# Refining a minibinder against a Tulasnella DRBM protein

The target is a protein containing a double-stranded RNA-binding motif (DRBM), from the fungus Tulasnella sp. JGI-2019a. The sequence used may represent just one domain.

Target sequence: MPQADGFIQLIIPLTLLVTQPRWFTQVHNFAKRRWIDIHVVNVPEGPRHAEVWTSTIIIRDVRTDALVQCAGSMHSATGATKRSAQDAASYLALVALGVTQ

The site lies mainly on β-strands. It offers nonpolar side chains (Val41, Val43, Ile58, Met74) among polar and charged ones (His39, Glu45, Arg60, Ser76, Thr78). The binder is a helical protein of 78 residues that faces this surface chiefly with helices 3 and 4.

Starting binder: SMFERLKKELGKIYENYKEYVDEESRKKIEEVLRNSKDAAELLEKFVEEMGEALEDYSPEVRNRYLRELREVLQRLAQ

This is the structural model for those sequences.
């Protein structure tokens, strides 16, 4: 018979699978809710088997007075994949927008 | 401004690679540098047009351009 302790330990891995939305999804949703116009440019560099991706997020327009100082800013990061570079750049944008630290 | 700084830096990159770019592509890239309305339009169009213009060249040429572009973006982004 499995012990209650073993069942609880299996539950712990399942709760770790419950993750927050990606930083990229979060910045997109925040921008939509707050009427912020963002733009993303992704650029790969290097050989296909060892690419380095640079993702740049540009905050083009901000309609909310509290965030108007963020208009025109660029936030750039690199990653081994397009996804990881986008998420890193999105985190930087969210920090600049005051959404996270 | 970020837009003017980006335009200046991308212009420098373009001048370094202009000899690799055919006449039609040069006209398009120069129009992008001259006529883009903001940083987002400028960066997106510049990357697109330069990527197409250099697509047929060696990986050494293409990757050197891309490294210079990355360094500009990292330096300007804060």
């Amino acid at each position: 018979m499995p012990q209650a302790d073993g069942f609880i330990q299996l539950i712990i891995p399942l709760t770790l699978l419950v993750t927050q939305p990606r930083w990229f999804t979060q910045v997109h949703n925040f921008a939509k809710r707050r009427w912020i116009d963002i733009h993303v440019v992704n650029v790969p560099e290097g050989p296909r088997h060892a690419e380095v991706w640079t993702s740049t997020i540009i905050i083009r327009d901000v309609r909310t007075d509290a965030l108007v100082q963020c208009a025109g800013s660029m936030h750039s990061a690199t990653g081994a994949t397009k996804r990881s570079a986008q998420d890193a750049a999105s985190y930087l944008a969210l920090v600049a927008l005051g959404v996270t630290q | 401004s970020m837009f003017e700084r980006l335009k200046k830096e991308l212009g420098k990159i373009y001048e370094n690679y202009k000899e690799y770019v055919d006449e039609e592509s040069r006209k398009k890239i120069e129009e992008v540098l001259r006529n883009s309305k903001d940083a987002a339009e400028l960066l997106e169009k510049f990357v697109e047009e330069m990527g197409e213009a250099l697509e047929d060249y060696s990986p050494e040429v293409r990757n050197r351009y891309l490294r210079e572009l990355r360094e500009v973006l990292q330096r300007l982004a804060q």

All structures and effects on binding described here are computed, not measured. Each variant is made from the parent sequence, meaning the best design so far, and compared with it. Edits always refer to the binder.

## 1. Glu41Lys

Glu41, in helix 3, only grazes target Arg60. Reversing its charge is predicted to impair binding severely. The variant cannot be placed reliably on the target, possibly because lysine and Arg60 repel each other.

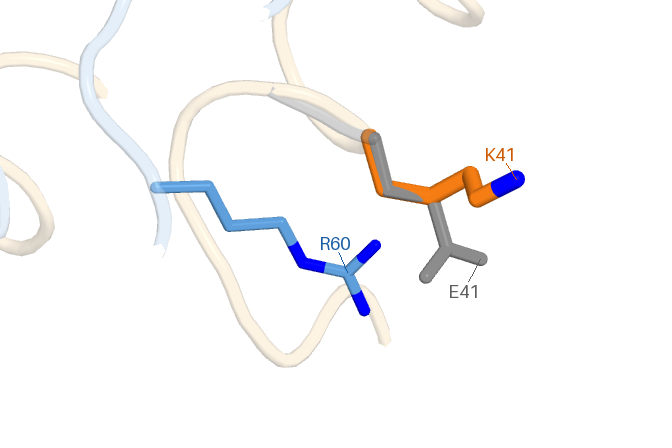
Glu41Lys beside target Arg60, with the old side chain in gray, the new one in orange and target residues in blue. In every panel, a dashed line is a polar contact in that particular model; the text follows the consensus of the predictions, so the two can differ.

## 2. Ala77Ser

Ala77, in the binder's tail, rests against target Met74, His75 and Ser76. The modelled interface improves greatly, and this variant becomes the parent sequence.

Serine hydrogen-bonds to the backbone of target Ser76. Target Met74 loses its contact with this position but gains packing from binder Leu6 and a backbone hydrogen bond with binder Gln78. The small hydroxyl probably anchors the tail along the strand, outweighing a lost salt bridge between binder Arg67 and target Glu45.

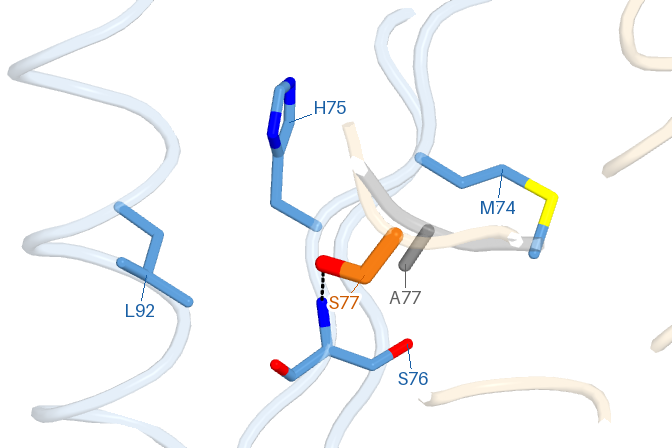
Ala77Ser with target Met74, His75, Ser76 and Leu92.

## 3. Ala39Trp + Leu43Val + Arg67Asn + Leu73Ser

In helix 3, Ala39 touches target Ile58, and Leu43 covers target Val41, Thr56 and Ile58. In helix 4, Arg67 brushes target Glu45, while Leu73 meets target Thr54 and Ser76. The variant is expected to be a much weaker binder. No dependable binding mode emerges. Tryptophan may crowd the sheet while the shortened leucine positions leave gaps, but these effects cannot be separated.

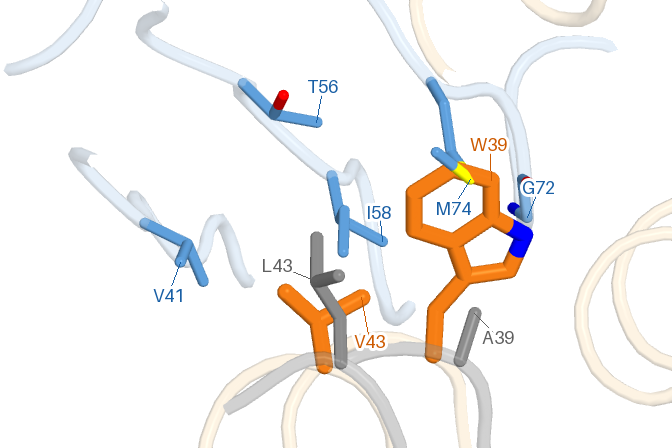
Leu43Val and Ala39Trp overlaid on the parent's pose, with target Val41, Thr56, Ile58, Gly72 and Met74.

## 4. Ala39Pro + Ser77Ala

Ala39 lies against target Ile58, and Ser77 bonds to the backbone of target Ser76. The pair is predicted to be very harmful, leaving the binder's placement uncertain. Alanine undoes the helpful edit of variant 2, and proline may also disturb helix 3.

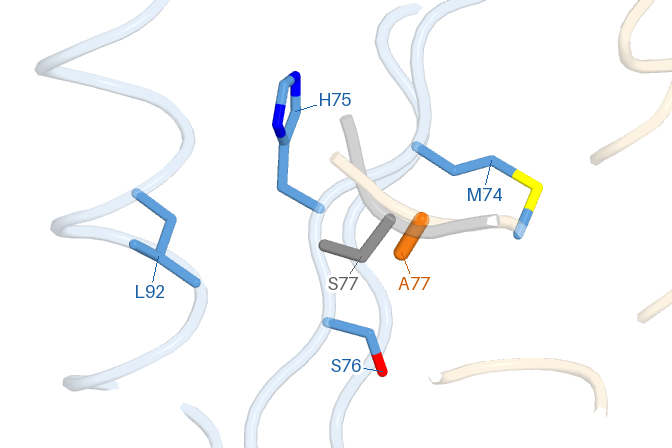
Ser77Ala with target Met74, His75, Ser76 and Leu92.

## 5. Leu43Ile + Arg67Glu

Leu43 spans target Val41, Thr56 and Ile58, whereas Arg67 hardly reaches target Glu45. The modelled interface deteriorates sharply. Ile43 misses target Thr56, and binder Ala39 loses target Ile58. The β-branched isoleucine may fit less well than leucine, and Glu67 may be repelled by target Glu45.

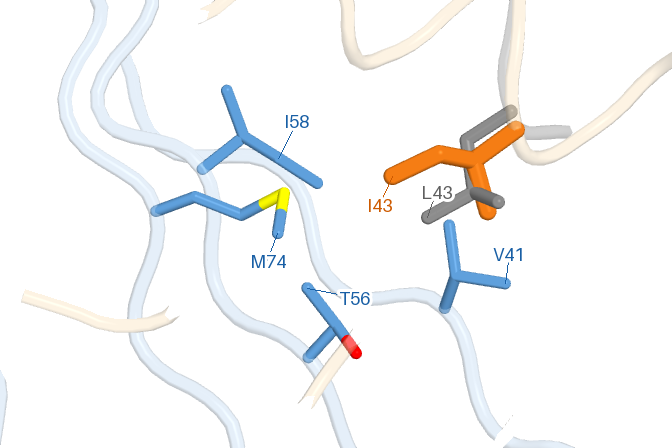
Leu43Ile with target Val41, Thr56, Ile58 and Met74.

## 6. Lys8Ala + Asn63Gln + Leu66Gly + Ser77Ala

Lys8 has no lasting target contact. Asn63 and Ser77 bond to the target backbone at Gly46 and Ser76 respectively, and Leu66 leans on target Glu45. This variant is predicted to bind far more weakly.

Gln63 and Ala77 touch the target without those hydrogen bonds, Gly66 scarcely reaches it, and binder Leu6 loses target Met74. Removing the serine probably contributes, and glycine may loosen helix 4.

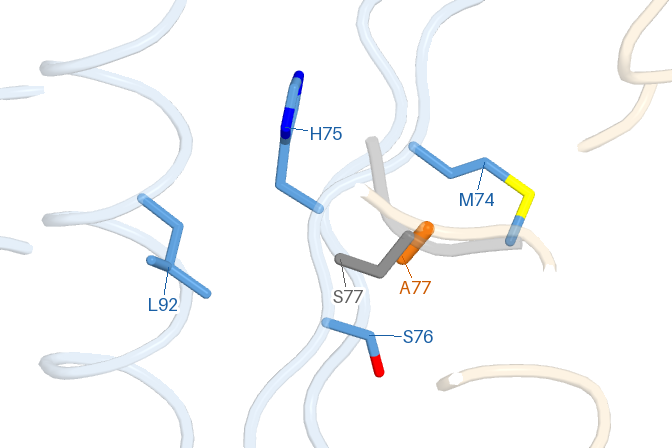
Ser77Ala near target Met74, His75, Ser76 and Leu92.

## 7. Leu73Ile

Leu73 sits against target Thr54, and its backbone hydrogen-bonds to target Ser76. The edit is predicted to be harmless but brings no gain, so it is not kept.

Isoleucine shifts to target Thr56. Binder Met2 and Ser77 add contacts, while binder Leu6, Ala39 and Arg70 lose some, and these changes plausibly cancel out.

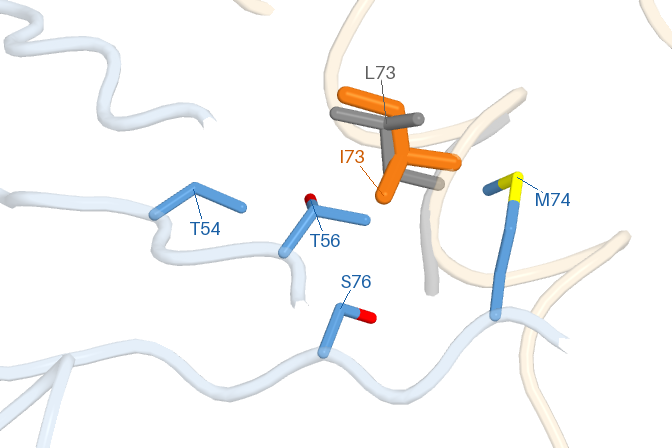
Leu73Ile with target Thr54, Thr56, Met74 and Ser76.

## 8. Ala40Pro + Leu66Ala

Ala40 nestles among target His39, Ile58 and Arg60, and Leu66 contacts target Glu45. Together the edits are predicted to impair binding greatly, and no reliable complex forms in the model. Proline may distort a close-fitting part of helix 3, while alanine may be too short to replace the leucine.

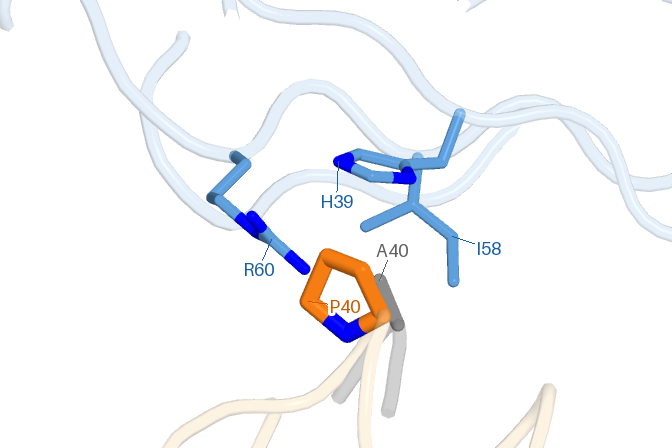
Ala40Pro with target His39, Ile58 and Arg60.

## 9. Glu48Gln + Asn63Gln

Glu48, in helix 3, makes no consistent target contact, while Asn63 bonds to the backbone of target Gly46. The variant is expected to be a stronger binder, and both edits are carried forward.

Gln48 stays off the target, Gln63 only skims target Gly46, and binder Ala39 loses target Ile58, so the contacts do not explain the gain. Asn63Gln also appeared in variant 6, a reminder that a combination's outcome is no verdict on each edit.

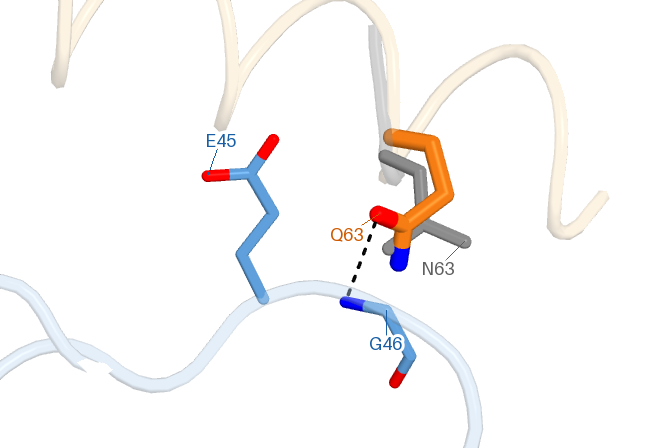
Asn63Gln with target Glu45 and Gly46.

## 10. Arg70Glu + Ser77Ile

Arg70, in helix 4, forms a salt bridge with target Glu45 and touches target Thr78. Ser77 holds the backbone of target Ser76. This pair is predicted to be highly harmful, with no trustworthy bound arrangement. Likely causes are the acid now facing target Glu45 and the loss of the serine hydroxyl.

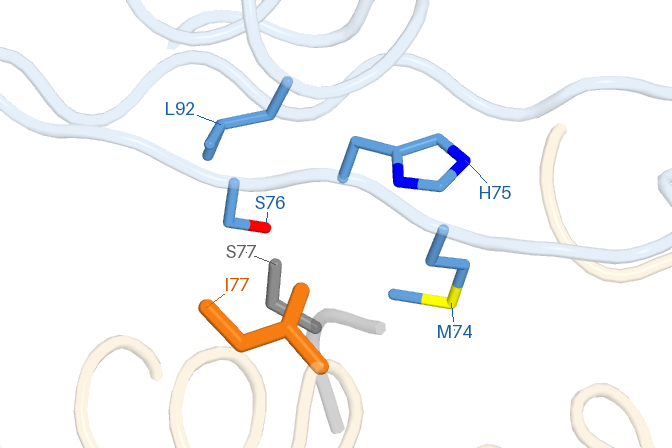
Ser77Ile overlaid on the parent's pose, with target Met74, His75, Ser76 and Leu92.

## 11. Asp22Ser + Arg64Gly

Neither Asp22, in a loop, nor Arg64, in helix 4, keeps contact with the target. The edits are predicted to be helpful and join the parent sequence. The new residues do not engage the target either, so the contacts leave this gain unexplained.

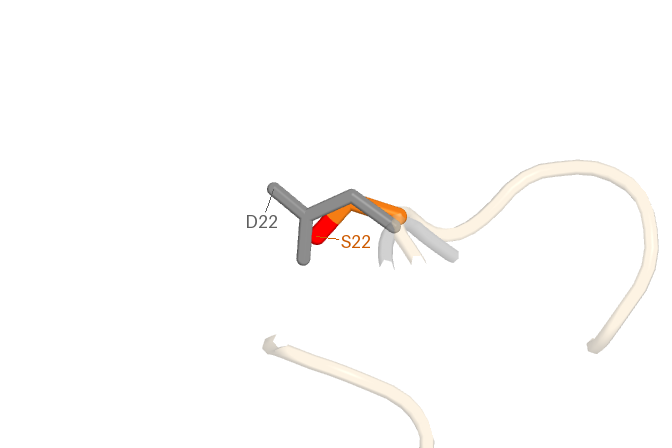
Asp22Ser, with no target residue close enough to be drawn.

## 12. Asn16Arg + Asp56Gly + Tyr65Phe + Gln74Met

Asn16, Asp56 and Tyr65 have no persistent target contacts, and Gln74, in helix 4, just reaches target Thr78. The variant is predicted to bind more tightly and becomes the parent sequence.

Binder Met74 lies across target Ser76, Ala77 and Thr78, while the other new residues remain off the interface. Binder Ala39, Gln63 and Leu73 gain packing, and binder Arg70 loses some against target Glu45 but keeps the salt bridge. The flexible, nonpolar methionine is a plausible contributor, although it is not tested alone.

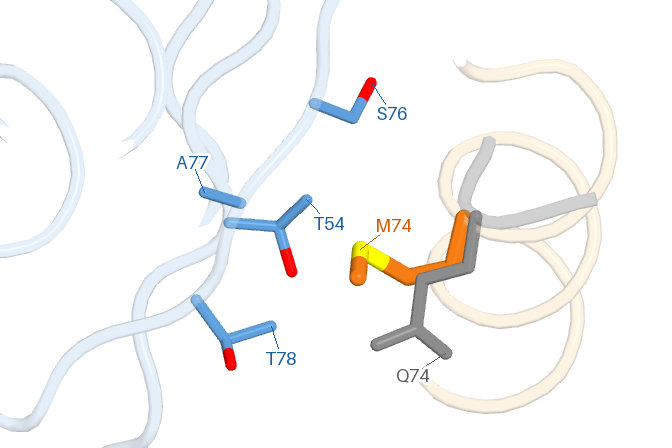
Gln74Met with target Thr54, Ser76, Ala77 and Thr78.

## 13. Asp38Glu + Met74Ser

Asp38, in the loop before helix 3, forms a salt bridge with target Arg60, and binder Met74 covers target Ser76, Ala77 and Thr78. The modelled interface deteriorates markedly. Glu38 preserves the salt bridge, but Ser74 loses touch with the target, which points to the missing methionine as the likelier cause.

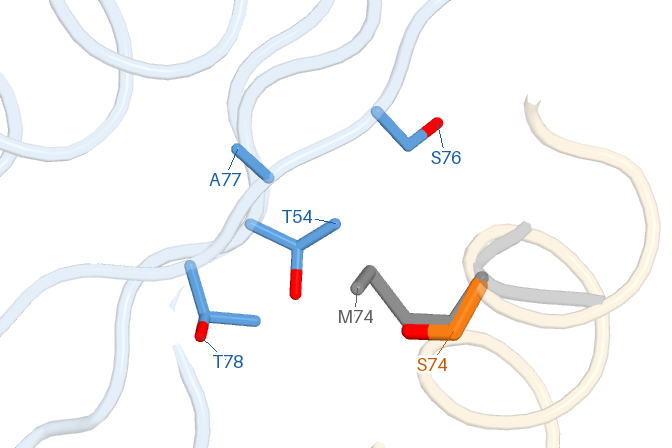
Met74Ser with target Thr54, Ser76, Ala77 and Thr78.

## 14. Ser77Arg + Gln78Ser

Ser77 bonds to target Ser76, while Gln78 touches target Ser73 and pairs backbone to backbone with target Met74. The variant is expected to be a weaker binder. Arg77 retains the hydrogen bond, but Ser78 disengages. Either the shorter final residue or its bulky new neighbour could release the tail.

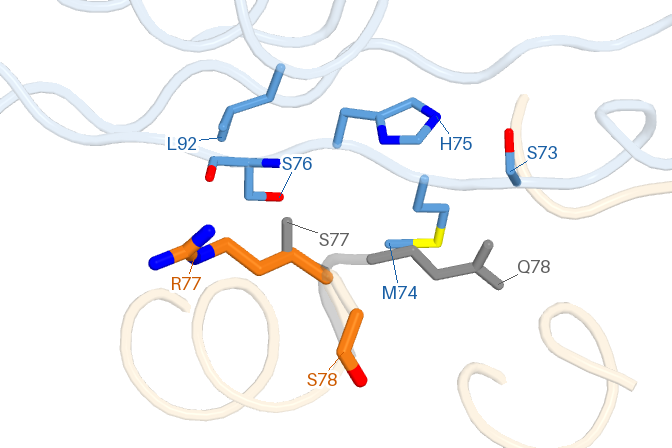
Ser77Arg and Gln78Ser with target Ser73, Met74, His75, Ser76 and Leu92.

## 15. Glu44His + Ser77Tyr

Glu44, in helix 3, hydrogen-bonds to target His39, as Ser77 does to the backbone of target Ser76. The edits are predicted to impair binding severely, and the binder finds no convincing position. Histidine may be a poor substitute for the carboxylate, and tyrosine may be too large to fit along the strand.

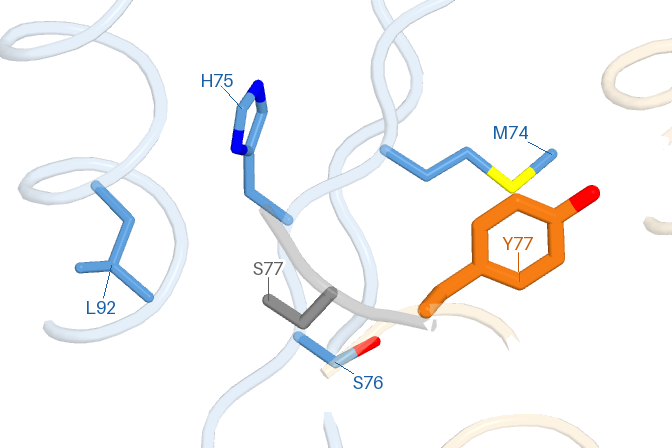
Ser77Tyr with target Met74, His75, Ser76 and Leu92.

## 16. Met2Leu + Arg70Asp

Met2, in helix 1, rests on target Met74, and Arg70 pairs with target Glu45 while touching target Thr78. The variant is predicted to bind much more weakly, and its placement is unresolved. As in variant 10, an acid at position 70 probably repels target Glu45, though again another edit accompanies it.

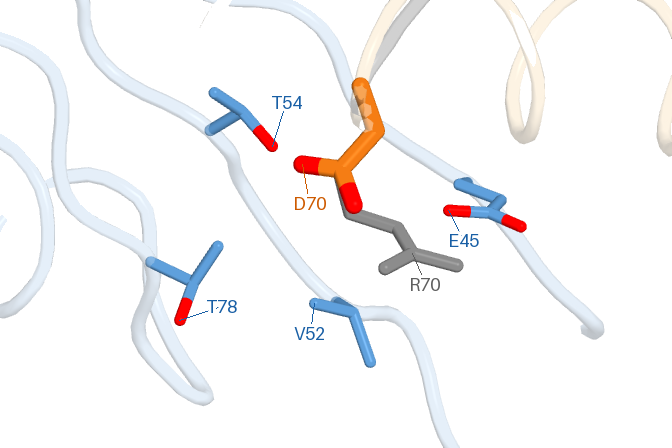
Arg70Asp overlaid on the parent's pose, with target Glu45, Val52, Thr54 and Thr78.

## The final design and what the target wants

The best design is variant 12, which carries Asn16Arg + Asp22Ser + Glu48Gln + Asp56Gly + Asn63Gln + Arg64Gly + Tyr65Phe + Gln74Met + Ala77Ser. It is predicted to bind far more tightly than the starting binder, and its interface is modelled with confidence.

Final binder: SMFERLKKELGKIYERYKEYVSEESRKKIEEVLRNSKDAAELLEKFVQEMGEALEGYSPEVRQGFLRELREVLMRLSQ

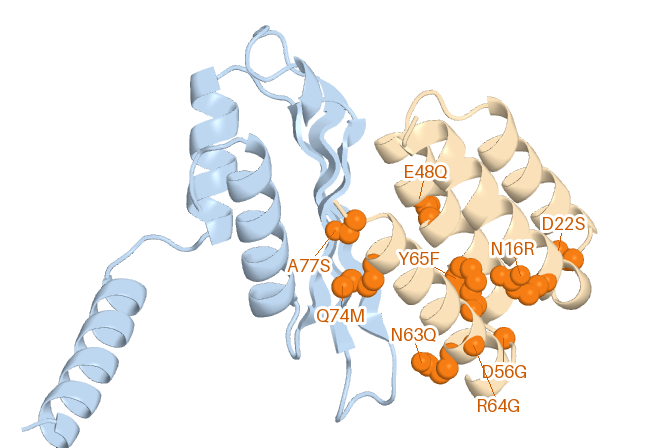
The final complex, with the target in pale blue, the binder in pale orange and side chains that differ from the start as orange spheres.

The predictions favor close nonpolar packing across the sheet. In binder helix 3, that means small alanines at 39 and 40 against target Ile58, and leucine at 43 over target Val41 and Thr56. In helix 4, it means leucine at 66, leucine or isoleucine at 73, and a long nonpolar side chain such as methionine at 74. Binder Val47 and Leu69, both untested, cover target Val43, while binder Met2 and Leu6 cover target Met74.

Around this packing, the predictions favor matched polar partners. The clearest is serine at binder position 77, bonded to the backbone of target Ser76, with binder Gln78 pairing along the same strand. The favored design also keeps an acid at 38 for target Arg60, glutamate at 44 for target His39, and arginine at 70 for target Glu45.

The predictions argue against lysine at binder position 41. With less certainty, because these edits came in combinations, they also disfavor acids near target Glu45, proline at 39 or 40, bulky residues at 39 or 77, and shortening the nonpolar side chains that lie on the sheet.